# Side-chain substitutions in a minibinder against a bacterial acetyltransferase

The site on this ribosomal protein N-acetylase from Pseudomonadota poses a mixed chemical problem. Greasy helical side chains lie among carboxylates, next to an exposed strand edge. A binder has to cover the nonpolar surface while replacing the hydrogen bonds that polar groups lose when water leaves.

Target sequence: MLIETTDAHFAALIAGGAPEGLTVAEGGVETPEMLEMLRDLSATVGEEFAPNAWMIVEDGEVVGLCSLVRIPYVGDTVMIGYGVAESRRRRGIARRAVADLLDWARADYRVSVVTAETSIHNAPSQRVLEANGFTRSGERTDEEDGELFCWRVEV

Starting binder, 64 residues: MAKREYEITLRRADGDTYEVTVRRIGPVSWEVIFSAPDLAEAERLVARLADRYRGDDVRIKRVN

Predicted complex (target, then binder):
């Protein structure tokens, strides 16, 4: 379900190919520009915290990506981000991937709380988080992303 | 090839902790926040991040 994304996996995806032993969803999982940004983010986070990025894999196919986007140096709260390939949406993939991320968090002694943020306009993502036991913890306005709901779950 | 542009911000957070924020600047940007237990750890993290981005355009800002 989740496979840790190595630097080599990112490189293969950016090149328009597939990681060794896997296929990639029709249309790709993200643009090359976004994949490069995610590779950079994962490497930066990896200075302090690993694992921090995963491929979502179903039937040997990469169908999405997950990552940690906020890492405590002290404390026990992480923030997650995730996305499913456009060609593979509305199949329950995101809900299952978030459940698997929470299973990872429950097994990791460094983590007691998982958080996420969603656009107030993104009802599908809100439902994915609700289905996984997240509760609203607040709202904020981001200069780049606009109005966001804030979510948390204890693990 | 265009150099990447980063901003590393060290700021004092609530209590006696510190935050180091790395922001990638551009059309598609990202931001990650690390908290540190004290200034010494925050400064070590800033140094590691600056070293990681050597060769890029890096600005370090200390807010206090």
């Amino acid at each position: 379900m989740l496979i840790e994304t190595t630097d080599a996996h990112f490189a293969a995806l950016i090149a328009g190919g597939a990681p060794e032993g896997l296929t990639v969803a029709e249309g790709g999982v993200e643009t090359p520009e976004m994949l490069e940004m995610l590779r950079d983010l994962s490497a930066t986070v990896g200075e302090e915290f690993a694992p921090n990025a995963w491929m979502i894999v179903e039937d040997g196919e990469v169908v999405g990506l997950c990552s940690l986007v906020r890492i405590p140096y002290v404390g026990d709260t992480v923030m997650i981000g995730y996305g499913v390939a456009e060609s593979r949406r509305r199949r329950g993939i995101a809900r299952r991937a978030v459940a698997d991320l929470l299973d990872w968090a429950r097994a990791d002694y460094r983590v007691s709380v998982v958080t996420a943020e969603t656009s107030i306009h993104n009802a599908p993502s809100q439902r994915v988080l609700e289905a996984n036991g997240f509760t609203r913890s607040g709202e904020r306005t981001d200069e780049e992303d606009g109005e966001l709901f804030c979510w948390r779950v204890e693990v | 090839m265009a150099k990447r542009e980063y901003e590393i911000t060290l700021r004092r957070a609530d209590g006696d902790t510190y935050e180091v924020t790395v922001r990638r600047i551009g059309p598609v940007s990202w931001e990650v926040i690390f908290s540190a237990p004290d200034l010494a750890e925050a400064e070590r993290l800033v140094a590691r991040l600056a070293d990681r981005y050597r060769g890029d355009d890096v600005r370090i800002k200390r807010v206090n």

All structures and effects on binding here come from computation, not experiment.

The starting design, our first baseline, pairs its third strand with the target's backbone at Ile71 and Tyr73 and lays Trp30, Val32 and Phe34 against a target helix. Substitutions are always in the binder, and the partners they contact are in the target.

## Histidine in place of Arg4, phenylalanine in place of Ser35, tyrosine in place of Arg52

Arg4 forms a salt bridge with target Glu36, Ser35 pairs its backbone with Tyr73, and Arg52 rests on Ala43 and Glu47. Of baseline and variant, the better predicted binder is the baseline. The variant has no reliable pose, so the cause is unclear, though histidine is a poor stand-in for arginine's charge.

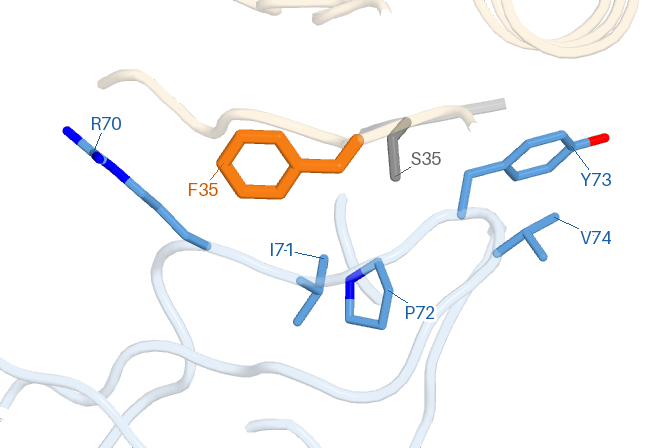
Phenylalanine (orange) in place of Ser35 (gray), with target residues Arg70 to Val74 in blue. The close-ups each come from a single predicted structure, whose polar contacts are dashed; the discussion ignores those that don't recur across predictions.

## Alanine in place of Val22, lysine in place of Ser29, valine in place of Tyr53

Val22 packs against target Thr44, Tyr53 hydrogen-bonds to it, and Ser29 grazes Met37 and Glu144. These substitutions probably leave predicted binding about as tight, and the baseline stays. Ala22 and Val53 lose steady contact, and the bridges to target Glu36 disappear. Meanwhile Lys29 bridges to Glu144, and binder Arg52 reaches Glu48 and the Thr44 backbone. Gains and losses may cancel.

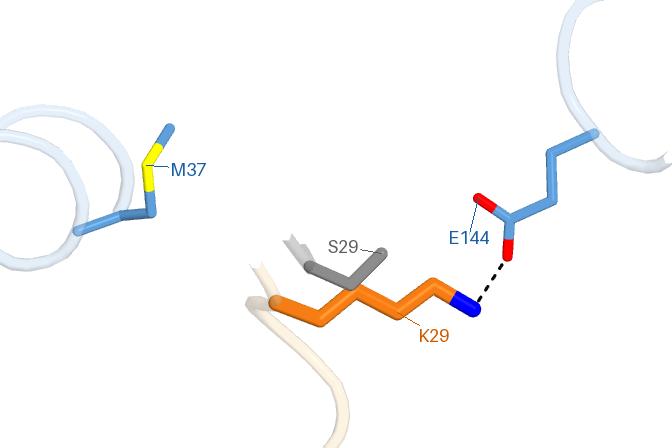
Lysine in place of Ser29, with target Met37 and Glu144.

## Aspartate in place of Glu31, alanine in place of Arg52, phenylalanine in place of Tyr53

Glu31 brushes target Val69, Arg52 lies on Ala43 and Glu47, and Tyr53 bonds to Thr44. The variant is expected to fall short of the baseline, and its placement is uncertain. The missing Tyr53 hydroxyl is a doubtful sole explanation, since the variant with valine there holds level.

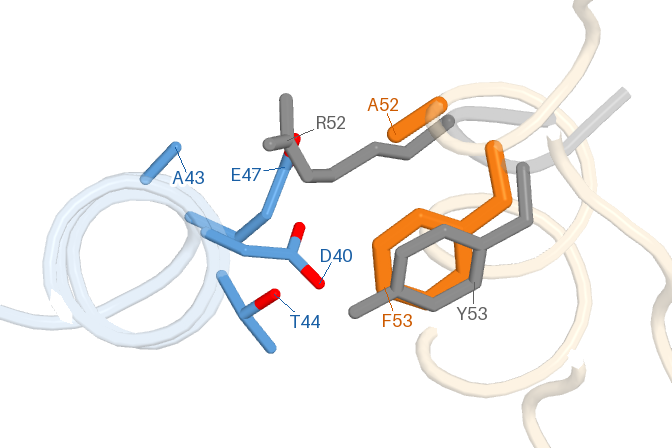
Alanine in place of Arg52 and phenylalanine in place of Tyr53, overlaid on the baseline pose, with target Asp40, Ala43, Thr44 and Glu47.

## Phenylalanine in place of Tyr6, leucine in place of Phe34, alanine in place of Leu49

Tyr6 hydrogen-bonds to target Asp40, Phe34 sits among Thr44, Val45, Glu48 and Ile71, and helical Leu49 skims Thr44 and Glu47. For predicted binding, the set is detrimental. No dependable complex emerges. Removing a hydroxyl and shrinking a well-packed side chain are both plausible costs.

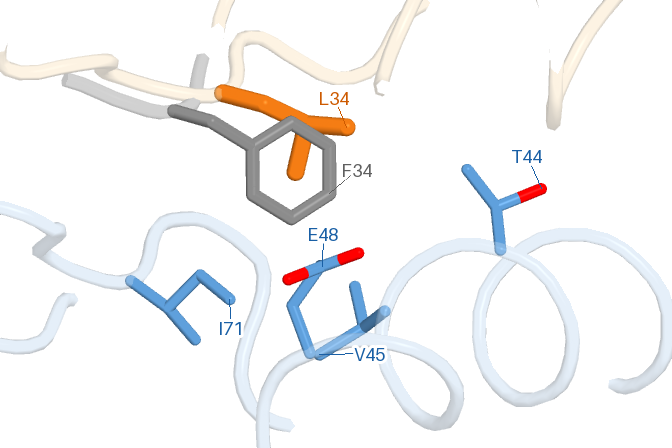
Leucine in place of Phe34, with target Thr44, Val45, Glu48 and Ile71.

## Methionine in place of Arg23, valine in place of Leu45, glutamine in place of Arg48

Arg23 has no steady partner. From the binder's helix, Leu45 packs against target Glu48 and Arg48 forms a salt bridge with it. The baseline is the better binder in the prediction. The variant cannot be placed with confidence, perhaps because glutamine lacks the charge and valine suits a helix less well than leucine.

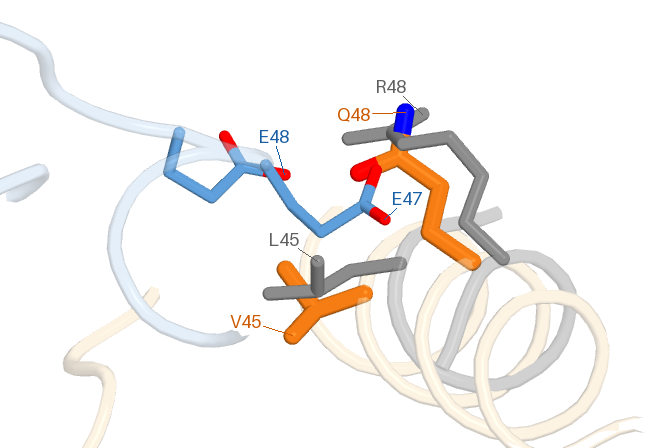
Glutamine in place of Arg48 and valine in place of Leu45, with target Glu47 and Glu48.

## Tyrosine in place of Val28, tyrosine in place of Trp30, valine in place of Ala36

Loop residue Val28 touches target Met34 and Met37, Trp30 covers Met37, Asp40, Leu41 and Thr44, and Ala36 just reaches Tyr73. The variant is predicted to bind far more tightly, and all three substitutions enter the baseline.

Tyr30 keeps the packing on target Met37, Asp40 and Leu41 and adds hydrogen bonds to Asp40 and Thr44. A ring tipped with a hydroxyl seems suited to this half-greasy, half-polar patch. Tyr28 also extends to Glu33 and Val36 packs against Tyr73, so the credit cannot be assigned to one position.

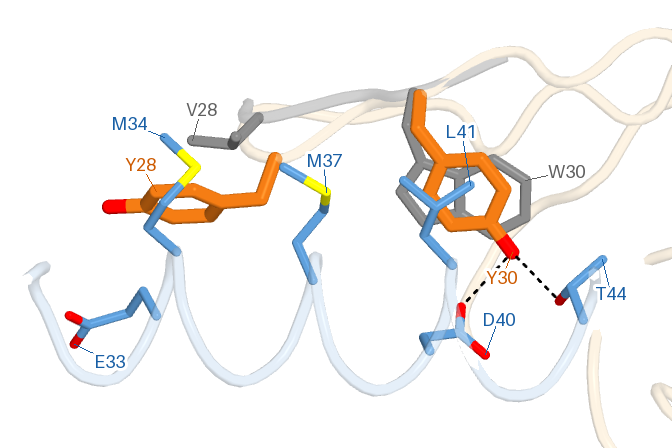
Tyrosines in place of Trp30 and Val28, with target Glu33, Met34, Met37, Asp40, Leu41 and Thr44.

## Arginine in place of Glu31, glycine in place of Ile33, asparagine in place of Arg48

Glu31 grazes target Val69, Ile33 pairs its backbone with Ile71, and Arg48 now bridges to Glu47 and Glu48. The variant is expected to fall far short of the baseline, with no trustworthy pose. Glycine may loosen the pairing strand, and asparagine gives up the helix's salt bridges.

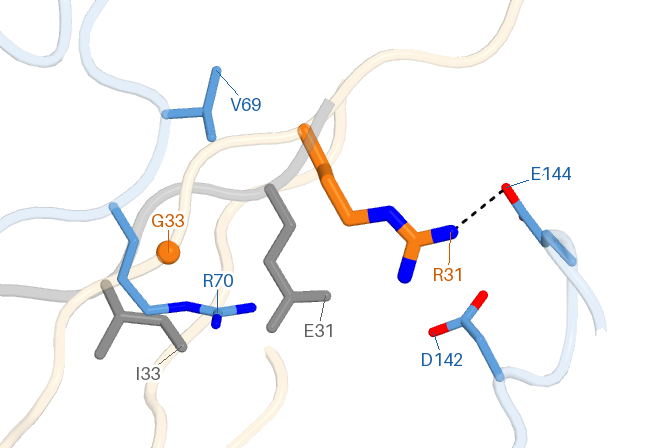
Arginine in place of Glu31 and glycine in place of Ile33, with target Val69, Arg70, Asp142 and Glu144.

## Histidine in place of Tyr28, tryptophan in place of Leu45, isoleucine in place of Leu49

Tyr28 rests on target Glu33, Met34 and Met37, Leu45 on Glu48 and Tyr73, and Leu49 lightly on Thr44. In the model, the combination is strongly detrimental to binding. The docking is too uncertain to show why, although tryptophan could crowd the space that leucine fills.

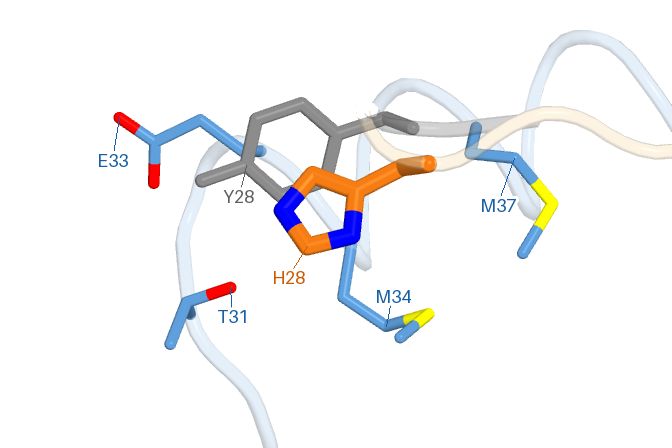
Histidine in place of Tyr28, with target Thr31, Glu33, Met34 and Met37.

## Arginine in place of Tyr6, phenylalanine in place of Tyr28, glutamate in place of Leu49

Tyr6 bonds to target Asp40, Tyr28 covers Glu33 and the methionines, and Leu49 skims Thr44. The better predicted binder is the baseline, by a wide margin. The variant finds no convincing position. Glu49 would bring negative charge toward an acidic surface, which may contribute.

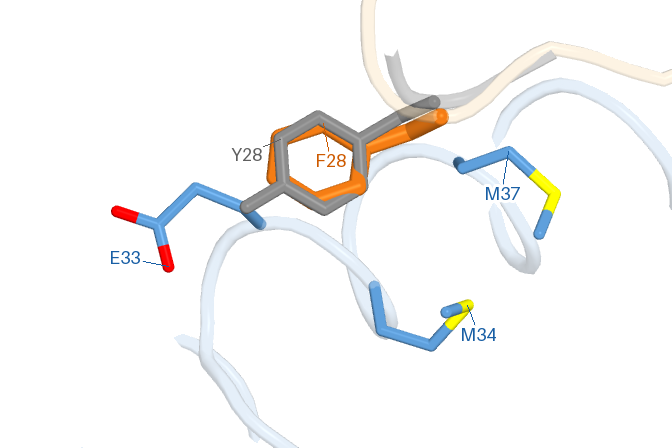
Phenylalanine in place of Tyr28, overlaid on the baseline pose, with target Glu33, Met34 and Met37.

## Phenylalanine in place of Tyr28, glutamate in place of Leu45, tyrosine in place of Leu49

Tyr28 lies on target Glu33, Met34 and Met37, Leu45 meets Glu48 and Tyr73, and Leu49 is at the fringe of Thr44. Predicted binding is probably less tight with these substitutions. Phe28 keeps the same partners, and Tyr49 bonds to the Thr44 backbone. Glu45 bonds to Tyr73 but sits close to target Glu48, so repulsion is the likeliest cost.

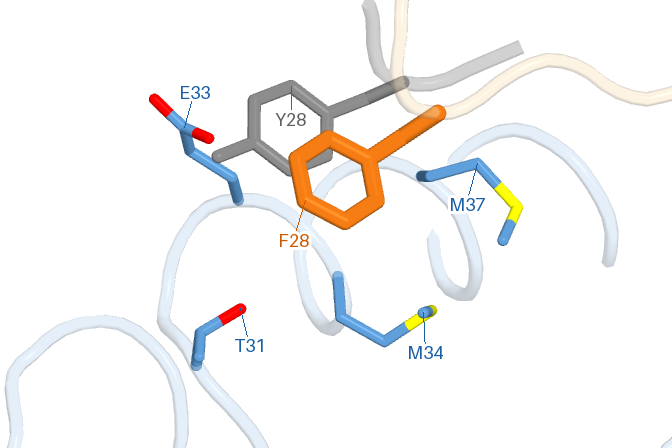
Phenylalanine in place of Tyr28, with target Thr31, Glu33, Met34 and Met37.

## Serine in place of Tyr30, threonine in place of Ile33, threonine in place of Ser35

Tyr30 packs on the target helix and bonds to Asp40 and Thr44. Ile33 pairs with target Ile71, and Ser35 with Ile71, Tyr73 and Val74. The variant is expected to fall short of the baseline. Both threonines maintain strand pairing, but Ser30 touches only Met37, and binder Tyr28 loses Glu33 and Met37. Serine is probably too short to do tyrosine's work.

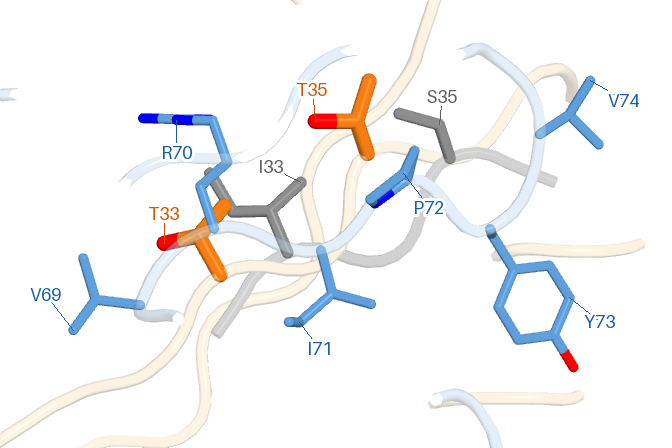
Threonines in place of Ser35 and Ile33, with target Val69 to Val74.

## Leucine in place of Tyr30, isoleucine in place of Val32, alanine in place of Val36

Tyr30 spans target Met37, Asp40, Leu41 and Thr44, Val32 touches Val45, and Val36 touches Tyr73. The computed effect on binding is strongly detrimental. Leu30 packs against target Met37, Leu38 and Leu41, and Ile32 adds Leu41, but Ala36 loses contact and the bridges to Glu36 vanish. Nonpolar packing apparently does not make up for the lost polar interactions.

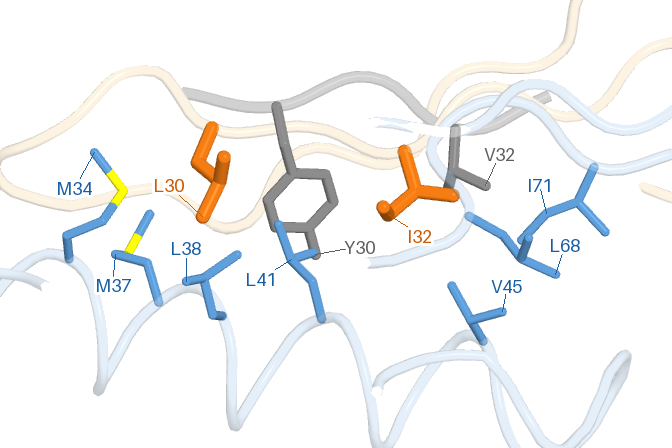
Leucine in place of Tyr30 and isoleucine in place of Val32, with target Met34, Met37, Leu38, Leu41, Val45, Leu68 and Ile71.

## Glutamate in place of Tyr6, glutamine in place of Glu31, serine in place of Val36

Tyr6 bonds to target Asp40, Glu31 brushes Val69, and Val36 leans on Tyr73. Of the two designs, the baseline is by far the better predicted binder. The variant's pose is unresolved, but a carboxylate facing Asp40 is a reasonable suspect.

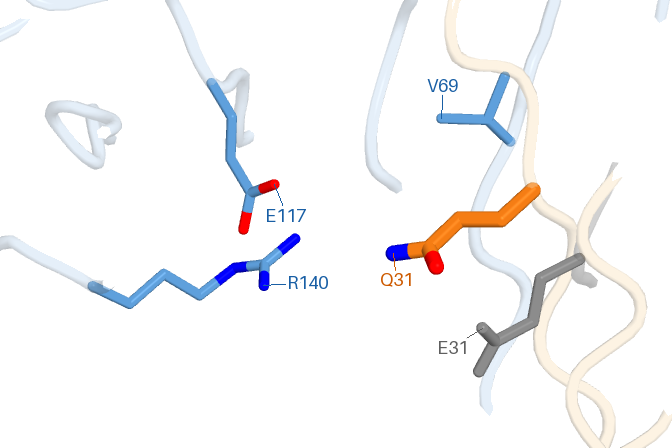
Glutamine in place of Glu31, with target Val69, Glu117 and Arg140.

## Lysine in place of Tyr30, tryptophan in place of Ile33, valine in place of Pro37

Tyr30 bonds to target Asp40 and Thr44, Ile33 pairs with Ile71, and loop residue Pro37 grazes Tyr73 and Val74. The variant probably binds much less tightly, according to the model. Trp33 keeps the pairing and packs on Arg70, while Val37 meets Val74. Lys30 forms no bridge to Asp40 and instead lies among target Met34, Met37, Leu38 and Leu41, likely a poor setting for a charge.

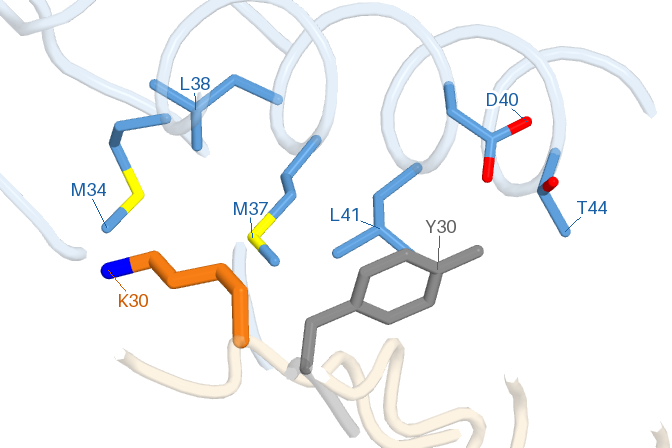
Lysine in place of Tyr30, with target Met34, Met37, Leu38, Asp40, Leu41 and Thr44.

## Valine in place of Tyr28, lysine in place of Glu31, threonine in place of Ser35

Tyr28 covers target Glu33, Met34 and Met37, Glu31 hardly reaches Val69, and Ser35 pairs with Ile71, Tyr73 and Val74. The variant is expected to far surpass the baseline, and it becomes the new one.

Val28 keeps the same partners, so a ring appears unnecessary there. Lys31 forms a salt bridge with target Asp142, despite the nearby like charge of Arg140. Thr35 retains the backbone pairing, bonds to Arg70 and packs against Val74, using both its hydroxyl and its methyl. Either position could drive the gain, though Thr35 did not rescue the earlier Ser30 variant.

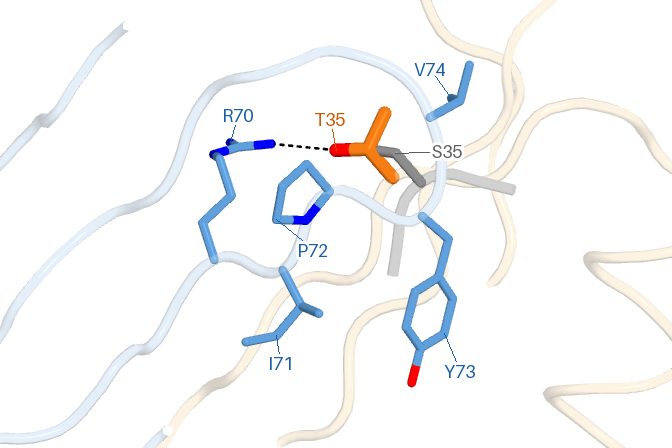
Threonine in place of Ser35, with target Arg70 to Val74.

## Methionine in place of Val28, glutamate in place of Lys31, threonine in place of Arg52

Val28 touches target Glu33, Met34 and Met37, Lys31 bridges to Asp142, and Arg52 rests on Ala43 and Thr44. As far as predicted binding goes, the set is strongly detrimental. Met28 keeps the same partners, but Glu31 gives up the bridge and Thr52 loses steady contact. This supports a role for Lys31 without isolating it.

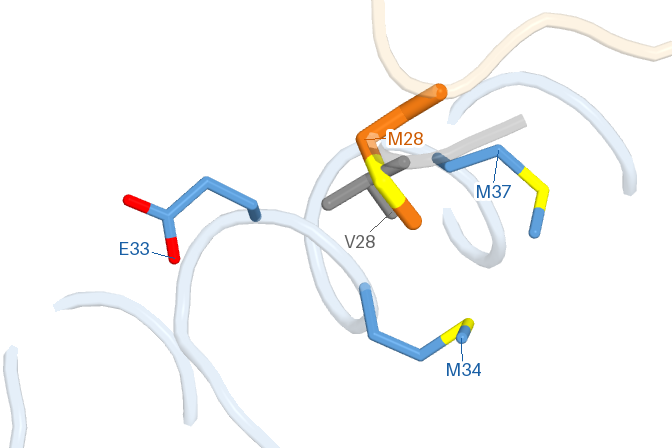
Methionine in place of Val28, with target Glu33, Met34 and Met37.

## Glutamine in place of Glu19, lysine in place of Tyr30, isoleucine in place of Val32

Glu19, on the second strand, now bridges to target Arg70. Tyr30 bonds to Asp40 and Thr44, and Val32 packs against Leu41 and Val69. The baseline is much the better predicted binder. Gln19 only grazes Arg70, Ile32 trades Val69 for Val45, and Lys30 again sits among nonpolar residues. The lost bridge and hydrogen bonds probably both count.

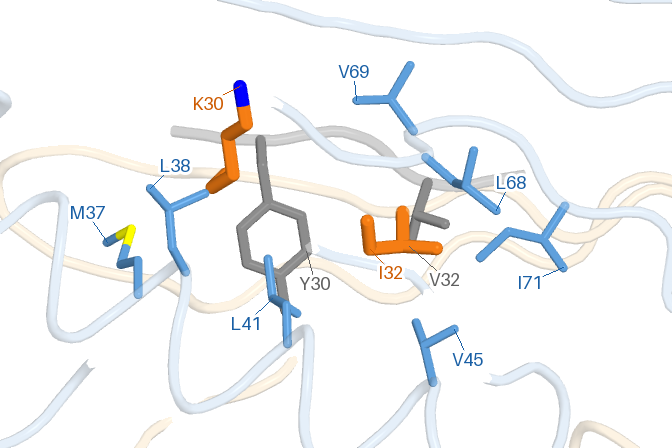
Lysine in place of Tyr30 and isoleucine in place of Val32, with target Met37, Leu38, Leu41, Val45, Leu68, Val69 and Ile71.

## The final design

The best design overall carries Tyr30, Lys31, Thr35 and Val36, with position 28 back at valine. Its modelled interface is confident, and it is predicted to bind far better than the start.

Final sequence: MAKREYEITLRRADGDTYEVTVRRIGPVSYKVIFTVPDLAEAERLVARLADRYRGDDVRIKRVN

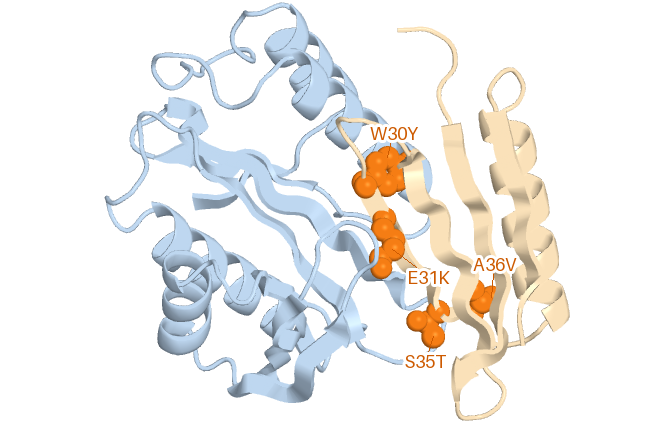
The final complex, with the target pale blue, the binder pale orange and side chains that differ from the start as orange spheres.

## What this target wants

The predictions favor a binder strand that pairs with target Val69 to Val74 through positions 33 and 35, with threonine at 35 also engaging Arg70. Position 30 prefers tyrosine, which covers target Met37 and Leu41 while bonding to Asp40 and Thr44. Every variant with serine, leucine or lysine there fares worse. Binder Val28, Val32 and Phe34 supply the surrounding nonpolar packing.

At the edges, the predictions favor complementary partners: binder Arg4 and Arg24 for target Glu36 and Asp40, the Tyr6 hydroxyl for Asp40, Lys31 for Asp142, Arg48 for Glu48, and Glu19 for Arg70. They disfavor carboxylates facing the target's acidic residues, charge in the methionine and leucine patch, and glycine in the pairing strand. Because the substitutions come in groups, each of these preferences remains an inference.